The target is the ferredoxin subunit of 3-phenylpropionate/cinnamic acid dioxygenase from Betaproteobacteria: MALHKVCKVGDVPEGGCFRAEVDGMPALAVFHVDQGYFVMNDTCSHGEASLSEGEIEDGQVECPWHNARFCIKTGEALTFPAVEPQKVYRIKLVDDDIMVEE

The starting binder is an antibody Fv: VH: QVQLQESGPGLVKPSETLSLTCTVSGFSSNDDWDHWVRQAPGKGLEWLGVIYNEGQDKYNTPFTSRLTISVDTSKNQFSLKLSSVTAADTAVYYCARNNPIEGEHWGQGTLVTVSS VL: EIVLTQSPDFQSVTPKEKVTITCRASQSVSNKLHWYQQKPDQSPKLLIKHVSTLESGIPSRFSGSGSGTDFTLTINSLEAEDAATYYCQQSRGARNTFGQGTKLEIK

This is the structural model for those sequences.
Amino acid sequence: MALHKVCKVGDVPEGGCFRAEVDGMPALAVFHVDQGYFVMNDTCSHGEASLSEGEIEDGQVECPWHNARFCIKTGEALTFPAVEPQKVYRIKLVDDDIMVEE
Amino acid sequence: QVQLQESGPGLVKPSETLSLTCTVSGFSSNDDWDHWVRQAPGKGLEWLGVIYNEGQDKYNTPFTSRLTISVDTSKNQFSLKLSSVTAADTAVYYCARNNPIEGEHWGQGTLVTVSS
Amino acid sequence: EIVLTQSPDFQSVTPKEKVTITCRASQSVSNKLHWYQQKPDQSPKLLIKHVSTLESGIPSRFSGSGSGTDFTLTINSLEAEDAATYYCQQSRGARNTFGQGTKLEIK
């Protein structure tokens, strides 16, 4: 189990998202919702749209190109045209660093 | 009806590990935030940390090197381990759970005394 | 770390009076500010979440207001059973914190 630093907690707006670049990984979308942080692949599963640019509402993120919605906590595809879930990552907070487990 | 109950030793020797379990009875969700909070005698509330399901865990800054919170969803339990305890760790320890369906529920608290 | 400072630390109050307790955060906590009540020898009880939303079963004499860094808990027409210690709590940051508490006693 390898931990990769993604960003700091201060990089992620409350109720918002931060797009992170991590060597050896696809681009990641880091969300700050509810009481914690959640990380998924940034590229929407049905296209090249960036989920970090999508609207966030009620624990869901909406793909900006086709209005597909995903559960931020689970990556579950919730509305068409999304049918495949987004890959989500298990995270760990070390001080103010957000780490993901590969 | 959701109920939480702390369990574990009430007396722990200095330098040893304090270990507590919170058993949750009633409905269980897969969207649970499980907290530990303590209160030294005559003092205020101190948040220790939280775990989301079996994944994301966060700890209050003074505890990041000595505190581990874990979940066993199959038993509807979550646990606290606090290593290298001193007399300053004497407190009533509370477990609490919140989720969007059931709201927030607290255990009754358990006193843990750190003494030789 | 986000420090929450409550005022007053202690207040002796008369039933049926209006009571206000303030909570000031060292930095913005947005609307992630909650209020708890703890009666003697009991666990804490959530009263108000997200500044102003009453938890289920909490009497309407309790209300909350504020934003950003300055928050207020108000008890309209205090009752004897409201004698307790009250804590604010923030959940904005990576770590939750509690205020130091405000103890209310009945005259």

Heavy-chain residues are marked H: and light-chain residues L:, while target residues have no prefix. Numbering runs sequentially along each chain.

The site includes two strands, Gly36 to Phe38 and Ile91 to Leu93, and the loop residues Asp34, Gln35, Lys73 and Arg90. The heavy chain covers this surface, while the light chain reaches Val9 and Glu14. All structures and effects here come from computation, with nothing measured in the laboratory. Each mutant is built on, and compared with, the best design so far, called the incumbent.

We begin in CDR-H2 with H:E54D, where the glutamate's backbone hydrogen-bonds to Arg90. The swap is predicted to be very harmful, and the mutant cannot be placed reliably on the target. Aspartate has the same backbone and charge, so the contacts do not explain the loss.

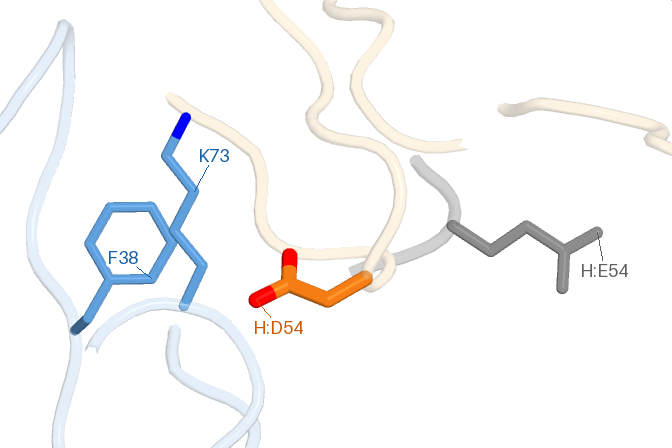
H:E54D overlaid on the incumbent's pose near Phe38 and Lys73, with the old side chain gray, the new one orange and target residues blue. These views use one predicted model apiece and draw its polar contacts as dashes; the text follows the consensus of the predictions, so the two can differ.

H:Y52N replaces a CDR-H2 tyrosine that lies against Phe38 and Lys73. The predicted effect is strongly negative, and no dependable binding geometry emerges. A small amide probably cannot cover the phenyl ring and lysine chain as tyrosine does.

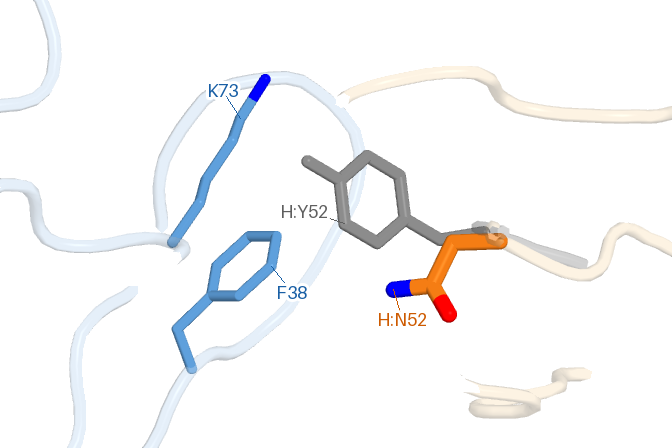
H:Y52N overlaid on the incumbent's pose, with Phe38 and Lys73.

In CDR-H1, H:W33F changes a tryptophan that hydrogen-bonds to Asp34 and rests on Asp34, Gln35, Gly36 and Phe38. This is predicted to be severely harmful, leaving the complex uncertain. Phenylalanine is smaller and lacks the indole's hydrogen-bond donor, and either loss could matter.

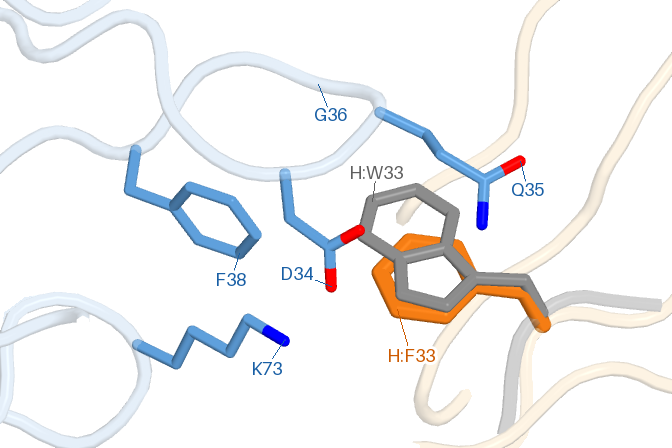
H:W33F overlaid on the incumbent's pose, with Asp34, Gln35, Gly36 and Phe38.

H:G55I puts a branched side chain in CDR-H2, where glycine only grazes Arg90 and Ile91. The predicted effect is positive, and this mutant becomes the incumbent. The isoleucine leans on Phe38 and forms a backbone-to-backbone hydrogen bond with Ile91. Elsewhere, H:Asp57 gains a salt bridge to Arg90 and L:Arg95 a hydrogen bond to the Asp95 backbone, while L:Arg92 stops packing against Glu14. Isoleucine may both cover nonpolar surface and favor the extended backbone needed to pair with a strand.

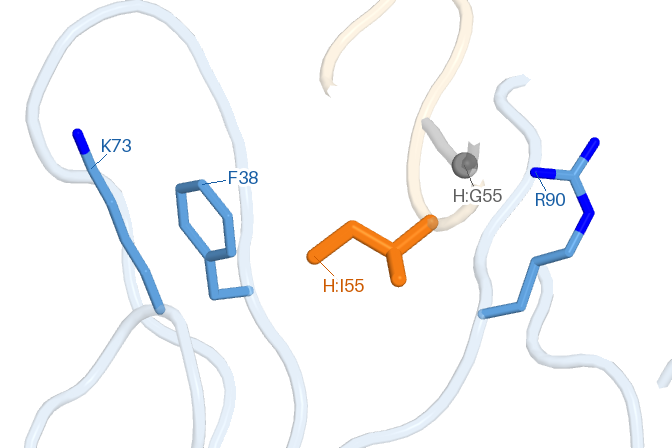
H:G55I with Phe38, Lys73 and Arg90.

Further along the loop, H:K58P replaces a lysine that touches Leu93 and hydrogen-bonds to the Gln35 backbone. A large negative effect is predicted, with no trustworthy model of the complex. Proline lacks lysine's reach and hydrogen-bond donors, and it may also distort the loop.

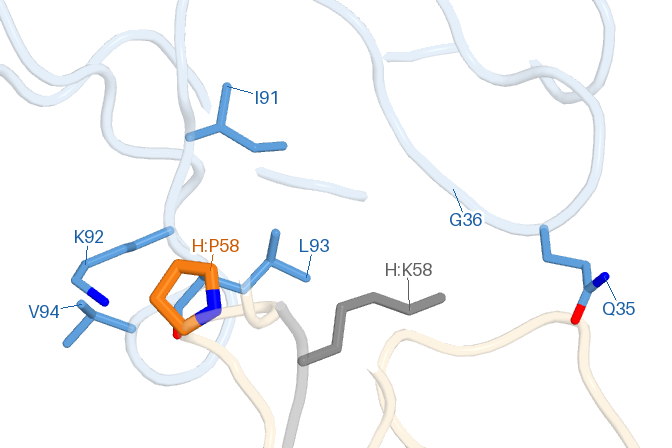
H:K58P overlaid on the incumbent's pose, with Gln35, Gly36 and Ile91 to Val94.

H:Y52H offers Phe38 and Lys73 an imidazole in place of the tyrosine ring they contact. The swap is predicted to be harmful. Histidine keeps both partners, and H:Asp31 gains packing against Lys73. The penalty is milder than for asparagine, suggesting that a smaller aromatic ring does part of the job.

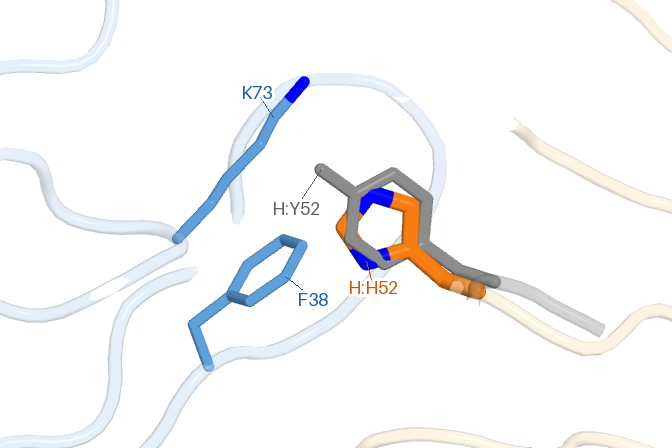
H:Y52H with Phe38 and Lys73.

H:D31E lengthens a CDR-H1 aspartate that forms a salt bridge with Lys73 and sits near the similarly charged Asp34. Here the predicted effect is negative. Glutamate makes no consistent contact with the target, so the added methylene probably carries the charge out of position.

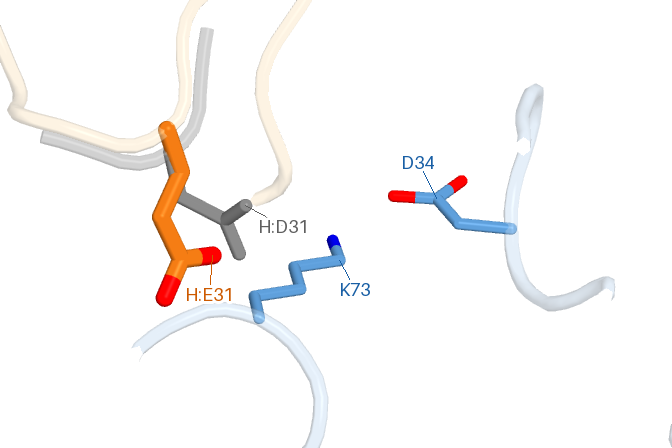
H:D31E with Asp34 and Lys73.

With H:Y52D, an acid replaces the ring that rests on Phe38 and Lys73. This is predicted to be very harmful, and the binding mode becomes unclear. Any attraction to the lysine apparently cannot repay the lost packing and the cost of a charge beside Phe38.

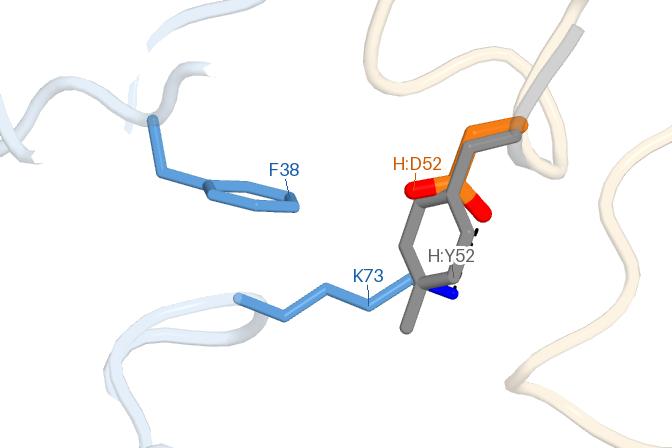
H:Y52D with Phe38 and Lys73.

H:Y52V presents the same two tyrosine partners with a short, nonpolar side chain. The predicted effect is strongly negative, and no convincing complex results. Hydrophobicity alone seems insufficient: taken together, the swaps here point to a need for a broad, flat ring.

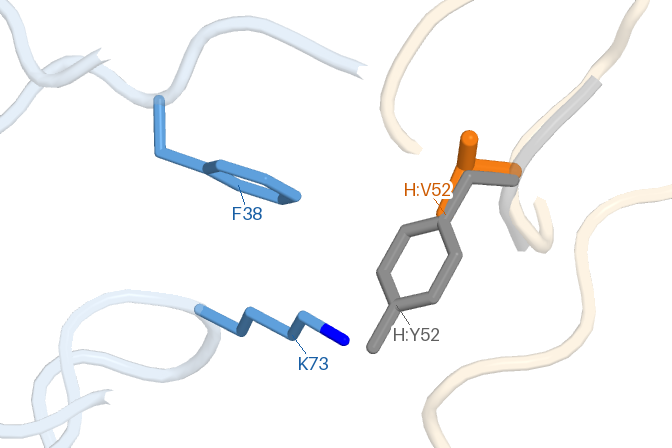
H:Y52V overlaid on the incumbent's pose, with Phe38 and Lys73.

In CDR-L3, L:A94V enlarges an alanine that touches Val9, on a target helix. The swap is predicted to be harmless but brings no gain, so the incumbent keeps alanine. Valine still meets Val9, while H:Trp33 loses contact with Gly36. The added methyl groups find no new partner, which may explain the tie.

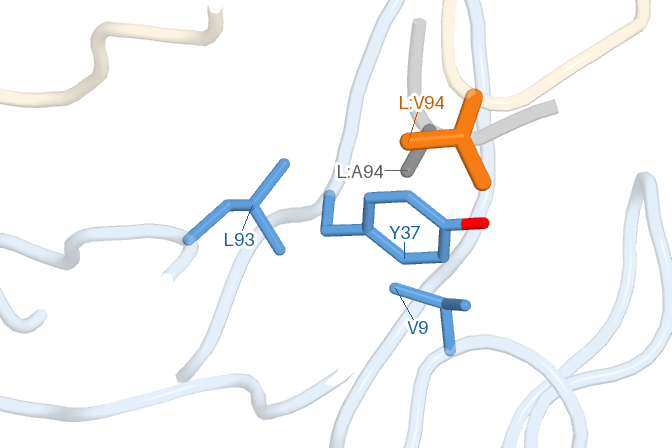
L:A94V with Val9, Tyr37 and Leu93.

Back in CDR-H2, H:Q56M replaces a glutamine that lies against Gly36, Tyr37 and Ile91 and hydrogen-bonds to the Tyr37 backbone. It is predicted to be helpful and joins H:G55I in the incumbent. Methionine gives up the hydrogen bond, keeps the packing and also reaches Leu93. H:Asp57 gains a backbone hydrogen bond with Ile91, and Glu14 gains a hydrogen bond from L:Ser30 and packing from L:Arg92. H:Asn98 loses its bond to Gln35. A flexible, nonpolar chain probably suits this largely hydrophobic patch better than an amide.

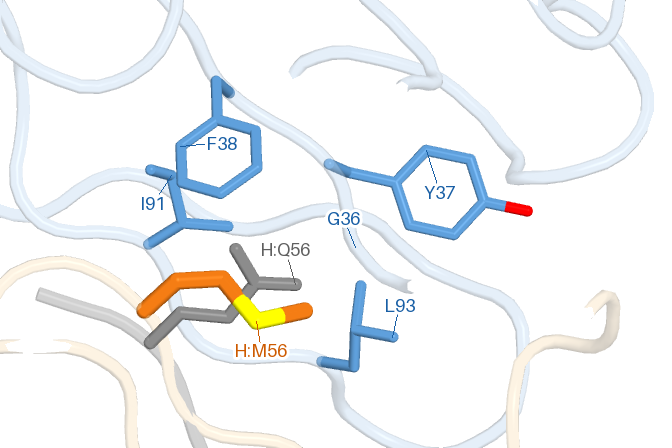
H:Q56M with Gly36, Tyr37, Phe38, Ile91 and Leu93.

H:W33Y exchanges the indole, now hydrogen-bonded to Asp34 and packed against Asp34, Gln35 and Phe38, for a phenol. The predicted effect is negative. Tyrosine preserves these contacts except the one with Phe38. H:Met56 also loses Tyr37, and Gln35 trades its hydrogen bond with L:Asn96 for one with H:Asn98. The hydroxyl's bond to Asp34 may be why tyrosine costs less than phenylalanine.

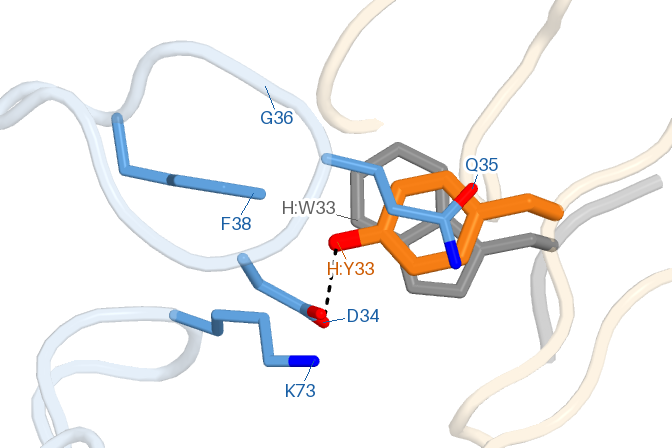
H:W33Y with Asp34, Gln35, Gly36 and Phe38.

H:M56D places a carboxylate where methionine contacts Gly36, Tyr37, Ile91 and Leu93. The swap is predicted to be severely harmful, and the antibody's placement is unresolved. Stripping water from a charge in such nonpolar surroundings is likely costly.

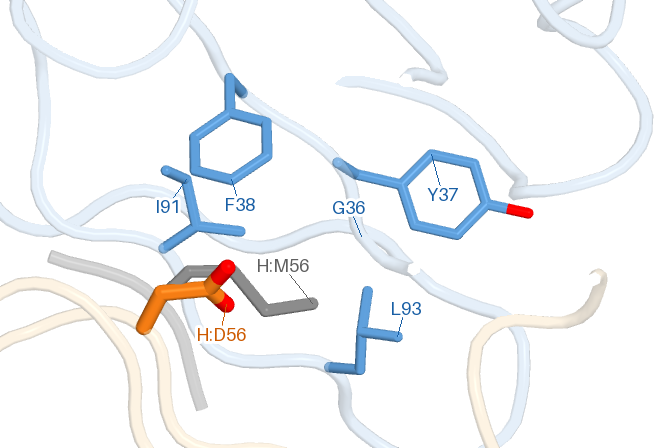
H:M56D overlaid on the incumbent's pose, with Gly36, Tyr37, Ile91 and Leu93.

H:W33N substitutes an amide for the indole spanning Asp34, Gln35 and Phe38. Its predicted effect is strongly negative, with no reliable bound structure. Asparagine can donate a hydrogen bond, but presumably lacks the necessary reach and surface.

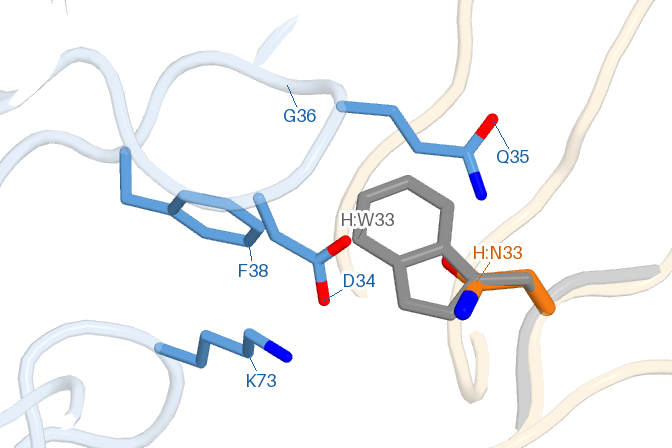
H:W33N overlaid on the incumbent's pose, with Asp34, Gln35 and Phe38.

H:D57E extends a CDR-H2 aspartate whose backbone hydrogen-bonds to the backbones of Ile91 and Leu93. The swap is predicted to be helpful and is kept. Glutamate retains those bonds, and H:Tyr59 now packs against Lys92. Glutamate's greater tolerance of strand geometry may contribute, but its own contacts do not explain the gain.

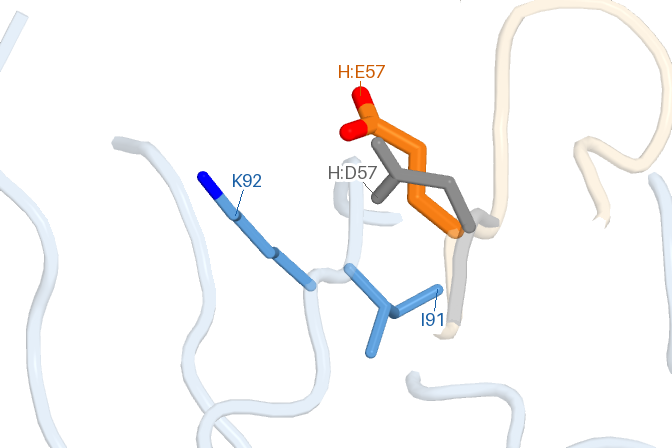
H:D57E with Ile91 and Lys92.

The best design carries H:G55I, H:Q56M and H:D57E. Its interface is modelled with confidence, and the combined predicted effect is strongly positive relative to the start.

Its sequence is: VH: QVQLQESGPGLVKPSETLSLTCTVSGFSSNDDWDHWVRQAPGKGLEWLGVIYNEIMEKYNTPFTSRLTISVDTSKNQFSLKLSSVTAADTAVYYCARNNPIEGEHWGQGTLVTVSS VL: EIVLTQSPDFQSVTPKEKVTITCRASQSVSNKLHWYQQKPDQSPKLLIKHVSTLESGIPSRFSGSGSGTDFTLTINSLEAEDAATYYCQQSRGARNTFGQGTKLEIK

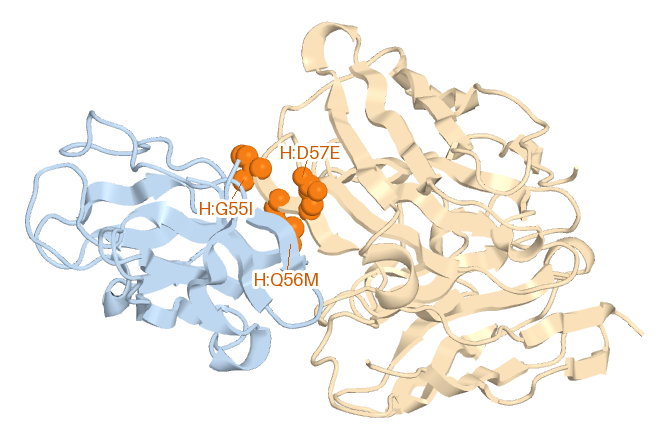
The final complex, with the target pale blue, the binder pale orange and side chains that differ from the start as orange spheres.

For this target, the predictions favor a CDR-H2 whose backbone pairs with Ile91 and Leu93 and whose side chains cover the neighboring nonpolar surface. That means hydrophobic residues at H:55 and H:56, here isoleucine and methionine. They also favor large aromatics: H:Tyr52 against Phe38 and Lys73, and H:Trp33, which reaches Phe38 while hydrogen-bonding to Asp34. The length of an acid matters, with aspartate preferred at H:31, opposite Lys73, and glutamate at H:54 and H:57. The light chain adds polar contacts to Glu14 and Gln35, and accepts alanine or valine at L:94. The predictions argue against shrinking either aromatic, putting aspartate at H:56, or replacing H:Lys58 with proline beside the paired backbone.